# Notes on a helical minibinder at the leucine loop of a bacterial phosphatase

The target was a protein-tyrosine-phosphatase from Acidobacteriota, an enzyme class that removes phosphate from tyrosine side chains. The chosen site posed a mixed chemical problem. Greasy loop residues, mainly leucine and isoleucine, offered places to bury nonpolar side chains, but exposed loop backbone lay among them, and acidic and basic side chains stood around the edge. A binder therefore had to cover the greasy part without leaving polar groups unpaired or setting like charges together.

Structures and outcomes alike were computed, and no binding was measured.

Target sequence: MKVLFVCSGNICRSPMAAEYFRQRAPGAGLSHVVVGSAGLLGIDDAPASLESVRAMREIGIDLDAHRSTGLTARELRSSDLVVVMTDDHVDEITARFEGSIAELHKLRAFEKGSQPSTVAPDLDDPIGRSESFYQKQIPILSRCVDHLFLYLKYDDRRI

Starting binder: QDDDEFDDDDGRSDRERMRENLKFLFKYLERFLRRRGRYDERLIREYREYFESPGDYDYARRLLQEYILRLILSQ

Predicted complex (target, then binder):
Amino acid sequence: MKVLFVCSGNICRSPMAAEYFRQRAPGAGLSHVVVGSAGLLGIDDAPASLESVRAMREIGIDLDAHRSTGLTARELRSSDLVVVMTDDHVDEITARFEGSIAELHKLRAFEKGSQPSTVAPDLDDPIGRSESFYQKQIPILSRCVDHLFLYLKYDDRRI
Amino acid sequence: QDDDEFDDDDGRSDRERMRENLKFLFKYLERFLRRRGRYDERLIREYREYFESPGDYDYARRLLQEYILRLILSQ
């Protein structure tokens, strides 16, 4: 089972979600799930933003080792679940990558519970926003990933 | 041989993929600059014309990616 988080730059939203997932998945009984992240802009080897590193450190999660990677067709095809941040991301993946994606959801589809909503808000790009904007995103992101853990546990056919 | 793989992904298709990639990158840059109040309509129109038909697509792509990255990291 492989989960892939995707945003535009792979510098803020998707690294935060992926590392939260990686660090907390063992405690949720999901240590066998492989997690990664990638960006639609195709930017490689960039660190996570300083704001993202600081925000995640406040909840005990270290992003210092993160290096960005561009989304490839190979990584997309090898993923069982792809989690994006915005409708624009859904549209771009669908337009750019031919073939079926096994399962695709926006992160905030999990905000209200373990069953993904068919209509959900975007997780807006925090780049260039205030520190308080990042701080407001962390609880949303954490709640969504926690509900995603429950979603994955309820569907034994995935695991 | 590698030539057979190129038939699945012919030269026209590669150029079109590169052009679409450049359009996505440039669209992201425009949105980024508008959100931050740094958008200059005339300057952006001139850059758009270049990036629609650059002489070297790989160079143009890397240049645009690097510029976007610097803007992101300078925040």

The starting binder met the site with two helices. On helix 1, binder Phe24, Leu25 and Tyr28 covered target Leu40 and Leu41, Tyr28 also hydrogen-bonded to target Asp125, and Arg31 formed a salt bridge with target Asp88. On helix 3, binder Gln65 hydrogen-bonded to the backbone of target Leu41 and Gly42, while Leu69 and Ile72 sat against target Ile43, Ala46, Ile11 and Ile127. This was the first working design; each mutant below was compared with the working design of its moment.

## Helix 3 and the C-terminal tail

The first mutant combined two helix 3 mutations, L69W and I72R. It ranked about level with the working design, which stayed as it was. Leu69 had rested on target Ile43 and Ala46, and Ile72 on target Ile11 and Ile127. In the mutant, Trp69 held no lasting contact, while Arg72 hydrogen-bonded to the backbone of target Gly42, lay against that residue and formed a salt bridge with target Asp44. The new polar contacts may have offset the lost greasy ones, but the whole pose differed, so this is a loose comparison.

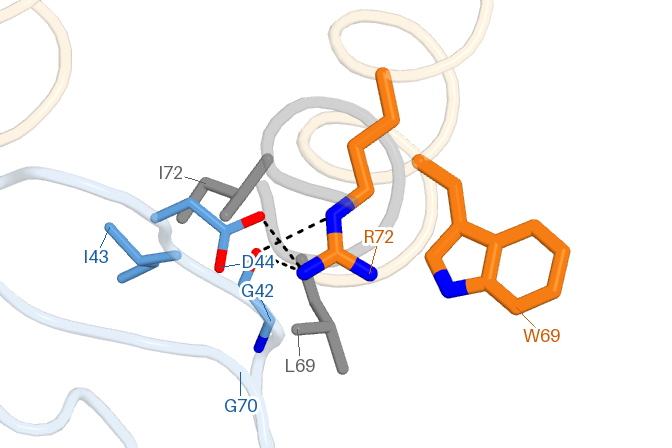
Close-up of L69W and I72R, with the old binder laid onto the new pose: old side chains gray, new ones orange, and target residues Gly42, Ile43, Asp44 and Gly70 blue. The close-ups each come from a single predicted structure, whose polar contacts are dashed; the discussion ignores those that don't recur across predictions.

Next came Q75V, in the loop at the binder's C-terminal end. The mutation was predicted to be harmless, with no real change in rank, and it was not carried forward. Gln75 had lain against target Gly128, and Val75 did the same. Glycine has no side chain to reward one partner over the other, which probably explains the indifference.

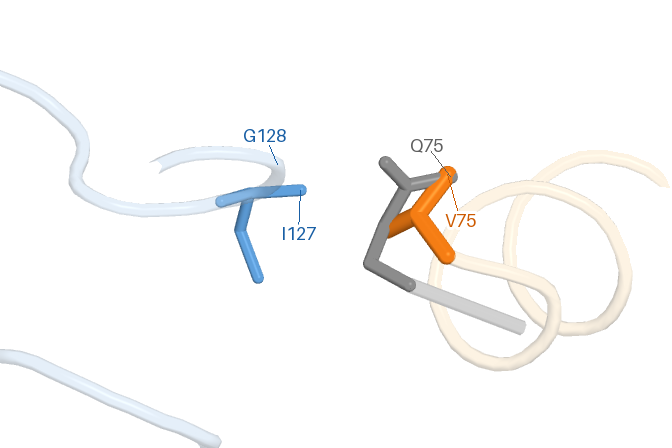
Close-up of Q75V beside target residues Ile127 and Gly128.

The following mutant paired M18H on helix 1 with L73F on helix 3. It ranked far higher and became the working design. Neither Met18 nor His18 held a lasting contact with the target. Leu73 had held none either, but Phe73 settled against target Ile11, Ala46 and Pro47. Elsewhere, binder Lys27 gained a salt bridge with target Asp88, and Gln75 lost its contact with Gly128. The larger aromatic ring covering a greasy patch is a plausible source of the gain, but the two mutations were never separated, so neither can be given the credit.

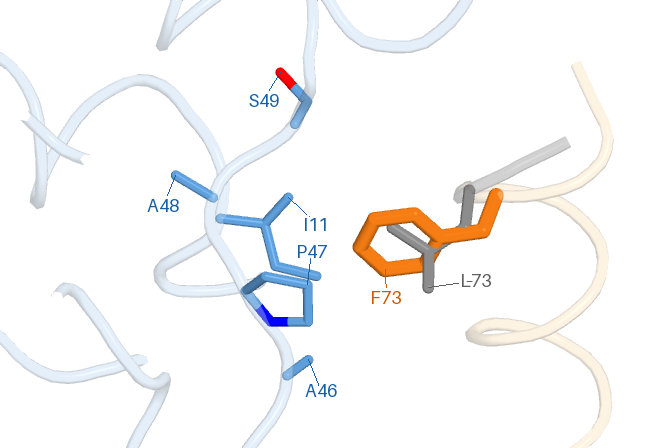
Close-up of L73F beside target residues Ile11, Ala46, Pro47, Ala48 and Ser49.

## Gln65 and the backbone of the leucine loop

Two mutations were then made together, R12A on helix 1 and Q65T on helix 3. The mutant was a far poorer predicted binder, and the working design was kept. Arg12 had lain along target Glu98. Gln65 had hydrogen-bonded to the backbone of target Leu41 and Gly42 and rested on Ile43. The mutant's modelled pose was too uncertain for its contacts to be read. Threonine is polar but shorter than glutamine, so it may have failed to replace those hydrogen bonds; the loss of Arg12 could also have contributed.

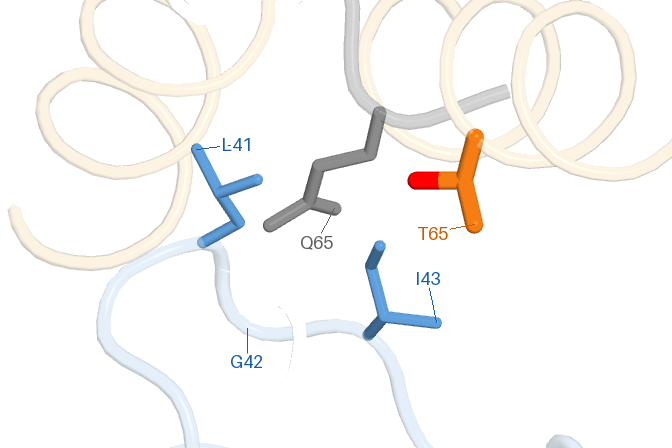
Close-up of Q65T beside target residues Leu41, Gly42 and Ile43.

Position 65 changed again in Q65L, this time alongside Q75H. Predicted affinity decreased greatly, and the mutant was set aside. In the working design, Gln75 hydrogen-bonded to target Glu51, while Gln65 held the same loop backbone as before. Once more the mutant's pose could not be trusted in detail. Leucine is greasy enough to sit near Ile43 but cannot hydrogen-bond through its side chain, which would leave the loop backbone unsatisfied. The histidine at 75 may have mattered too.

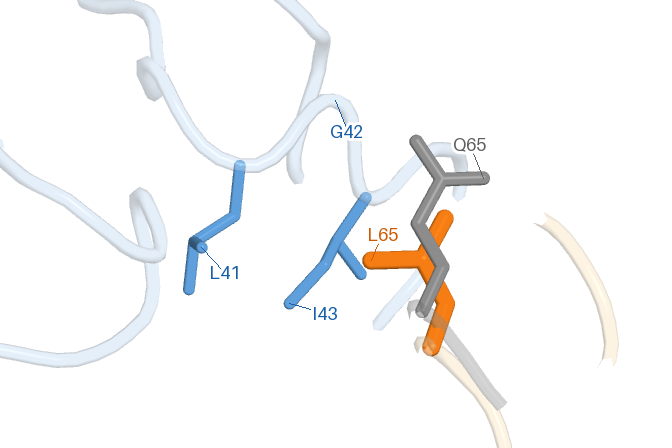
Close-up of Q65L beside target residues Leu41, Gly42 and Ile43.

## Helix 1 across Leu41, Asp88 and Asp125

On helix 1, K27L and Y28K were tried as a pair. Together they were predicted to be very harmful, so the working design did not change. Lys27 had formed a salt bridge with target Asp88; Tyr28 had covered target Ser8 and Leu41 and hydrogen-bonded to Asp125. No reliable pose emerged for the mutant. Leucine cannot pair with an aspartate, and lysine lacks the aromatic ring that had covered Leu41, so either mutation could have done the damage.

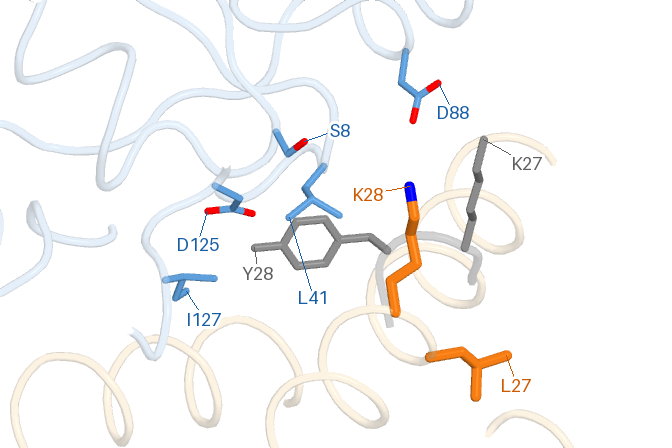
Close-up of K27L and Y28K beside target residues Ser8, Leu41, Asp88, Asp125 and Ile127.

The single mutation Y28F removed only the hydroxyl of that tyrosine. The mutant ranked lower, a plain loss though not among the largest, and was not carried forward. Phe28 still covered target Ser8 and Leu41, but the hydrogen bond to Asp125 was gone. Leaving that acidic side chain without its polar partner is the likely cost.

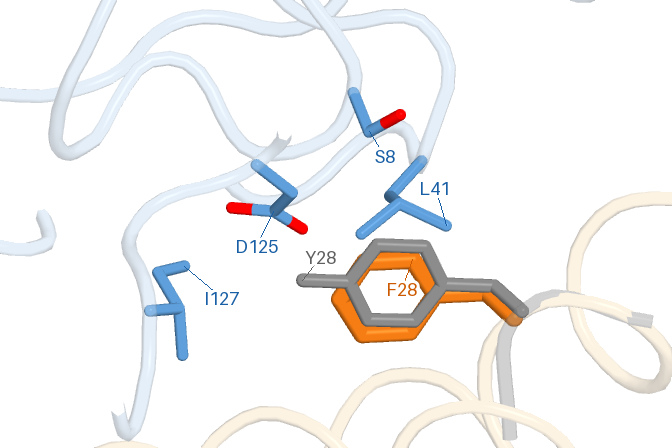
Close-up of Y28F beside target residues Ser8, Leu41, Asp125 and Ile127.

One mutation, L25F, enlarged a greasy side chain that faced target Leu41. It made a far poorer predicted binder, and Leu25 was kept. Phe25 still lay against Leu41, and binder Arg36 even gained a hydrogen bond to the backbone of target Ile127. The listed contacts therefore do not account for so large a loss; the bulkier ring may simply have fitted badly.

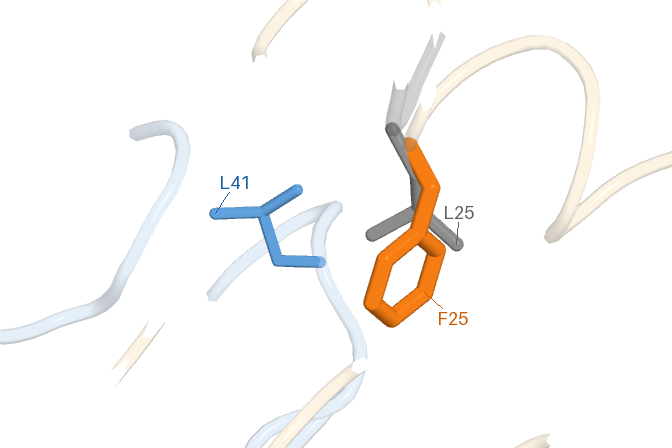
Close-up of L25F beside target residue Leu41.

The next mutation, N21H, lay earlier on helix 1. This mutant ranked higher and became the working design. Asn21 had only grazed target Glu92 and Arg96. His21 hydrogen-bonded to the backbone of target Leu40 and Leu41 and rested on Leu41 and Arg96. A larger side chain that is both polar and aromatic seems to suit a spot where exposed backbone meets a greasy residue.

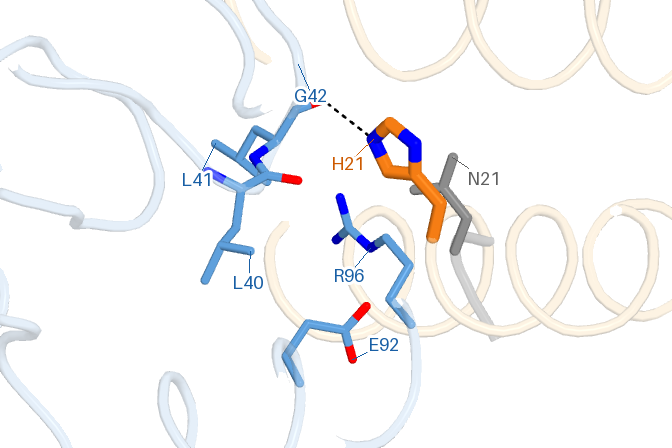
Close-up of N21H beside target residues Leu40, Leu41, Gly42, Glu92 and Arg96.

## Both helices around the loop, and the Arg35 edge

Position 65 was tested alone with Q65E. Predicted affinity again decreased greatly, and Gln65 stayed. It had been hydrogen-bonding to the backbone of target Leu41 and Gly42 and resting on Ile43; the mutant's pose was too uncertain to show what replaced this. Glutamate is close to glutamine in size, so its negative charge is the likelier problem.

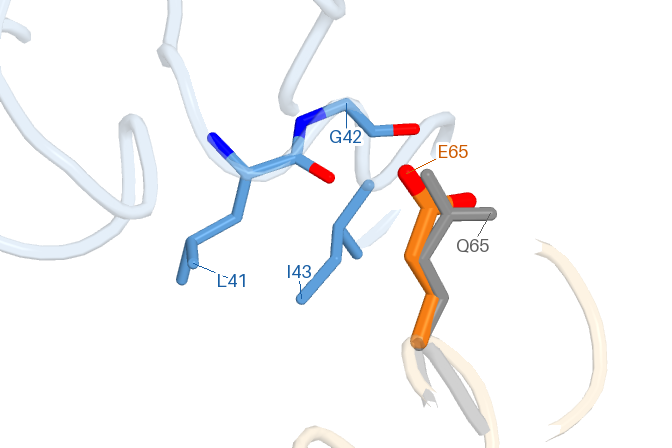
Close-up of Q65E laid onto the earlier design's pose, beside target residues Leu41, Gly42 and Ile43.

A pair spanning both helices followed, F24Y and F73K. The mutant ranked about the same, and the working design stood. Tyr24 kept Phe24's contacts with target Ser8, Leu40, Leu41 and Glu92 and added a hydrogen bond to Ser8. Phe73 had covered target Ile11 and Pro47, whereas Lys73 held nothing lasting. A small gain at 24 may have balanced a loss at 73, but the pair cannot show this.

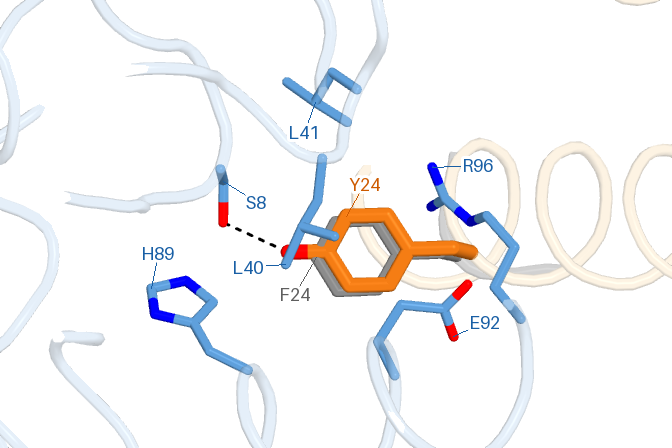
Close-up of F24Y beside target residues Ser8, Leu40, Leu41, His89, Glu92 and Arg96.

Near the end of helix 1, R36I replaced a charged side chain with a greasy one. It was a better predicted binder and became the working design. Both Arg36 and Ile36 made only marginal contact with target Gly128, so the direct contact explains little. Elsewhere, binder Arg35 gained a salt bridge with target Asp125, and Phe73 reached Ala48. Removing a neighboring positive charge may have left Arg35 better placed to pair with the aspartate.

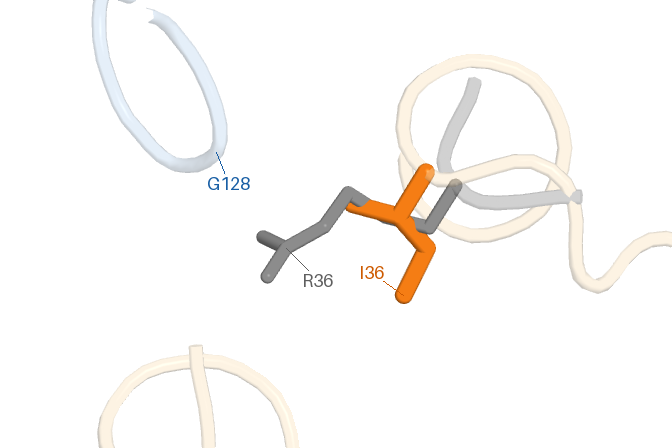
Close-up of R36I beside target residue Gly128.

## The Arg96 edge, Tyr28 again and position 57

The mutation E20H took a negative charge off helix 1. It was predicted to be neither helpful nor harmful, and Glu20 remained. Glu20 had lain against target Ala95 and Arg96 with its charge uncomfortably near that of Glu92. His20 kept the contacts with Ala95 and Arg96, while Phe73 lost Ala48. Relief from the like charge might have been expected to help, but no gain appeared.

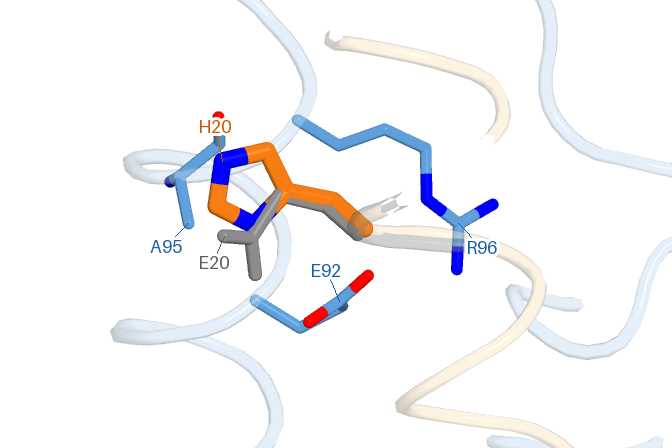
Close-up of E20H beside target residues Glu92, Ala95 and Arg96.

Y28F was then repeated on the newer working design. This time it ranked about the same, and Tyr28 was kept. Phe28 again covered target Ser8 and Leu41 and again lost the hydrogen bond to Asp125. Binder Arg35 exchanged its salt bridge with Asp125 for a hydrogen bond to that residue's backbone, and Ile72 lost Ile11. The contacts do not explain why the loss was tolerated here; the value of the hydroxyl seems to depend on its surroundings.

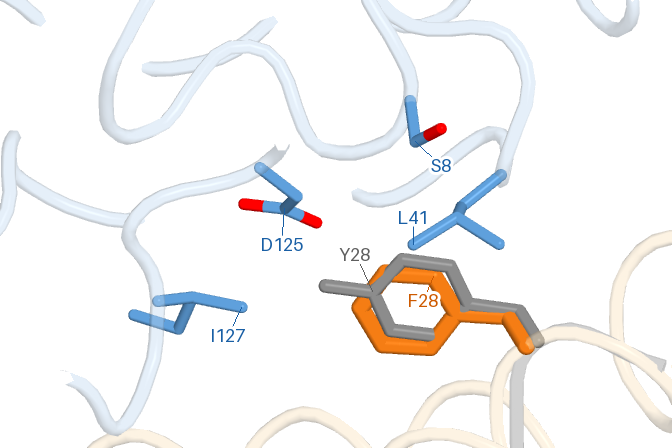
Close-up of Y28F in the later design, beside target residues Ser8, Leu41, Asp125 and Ile127.

Y57M changed a helix 3 residue away from the interface. Its rank was essentially unchanged, and the working design kept Tyr57. Neither side chain held a lasting contact with the target, which fits the flat result.

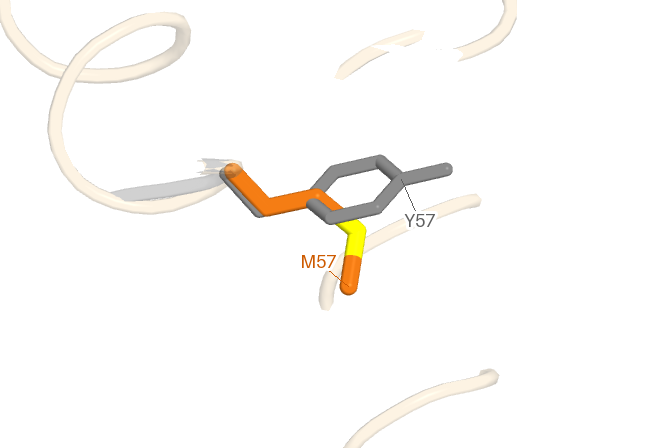
Close-up of Y57M, with no target residue close enough to be drawn.

Position 21 was revisited with H21D. The mutant ranked far lower and was not adopted. His21 had held the backbone of target Leu40 and Leu41 and rested on Leu41 and Arg96; Asp21 held nothing lasting. The pose shifted, costing binder Arg17 its contact with Arg96 and Glu20 its contact with Ala95. Tyr28 gained a hydrogen bond to Ser8, and both Phe24 and Tyr28 found new neighbors, yet these did not compensate. A shorter, acidic side chain appears unable to do histidine's work here.

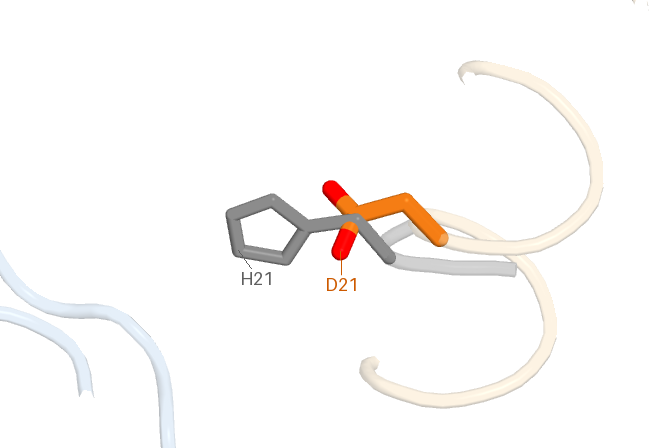
Close-up of H21D, with the old binder laid onto the new pose and no target residue close enough to be drawn.

The best design overall was thus the starting binder with M18H, L73F, N21H and R36I. It ranked far higher than the start, and its interface was modelled with confidence.

Final binder: QDDDEFDDDDGRSDRERHREHLKFLFKYLERFLRRIGRYDERLIREYREYFESPGDYDYARRLLQEYILRLIFSQ

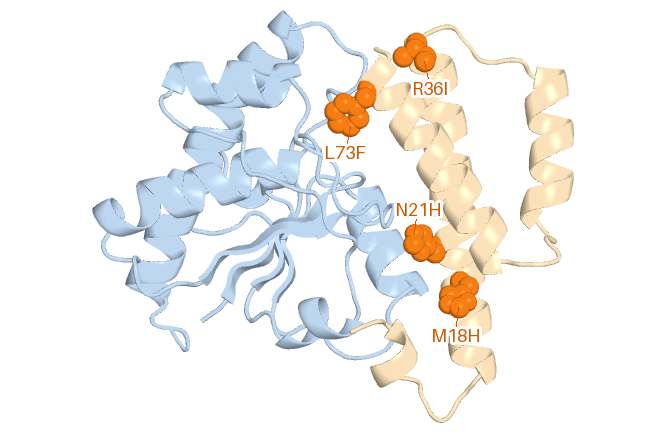
The whole final complex, with the target pale blue, the binder pale orange, and the side chains that differ from the start shown as orange spheres.

## What this target wants from a binder

The predictions favored a binder that covers the leucine loop and also satisfies its backbone. Position 65 was the most consistent: glutamine was favored, and threonine, leucine and glutamate all fell far behind, though only glutamate was tested alone. Position 21 favored histidine, which reached the backbone of target Leu40 and Leu41; asparagine was poorer and aspartate much poorer.

Greasy contacts needed the right size as well as the right character. Leucine was strongly favored over phenylalanine at 25. An aromatic ring at 28 kept target Leu41 covered, while the tyrosine hydroxyl mattered in one design and not in a later one. At 73, phenylalanine arrived with a large gain, but alongside M18H, and lysine later replaced it without loss, alongside F24Y. It is a reasonable choice, not a proven need.

Around the edge, the models placed basic side chains at 27, 31 and 35 near target Asp88 and Asp125. Removing the lysine at 27 was tested only together with Y28K, so its own worth remains open. At 36, isoleucine was favored over another arginine. The predictions advise against acidic side chains at 21 and 65, and against added bulk at 25. Positions 20, 57 and 75 tolerated the single mutations tried there, so they offer less leverage.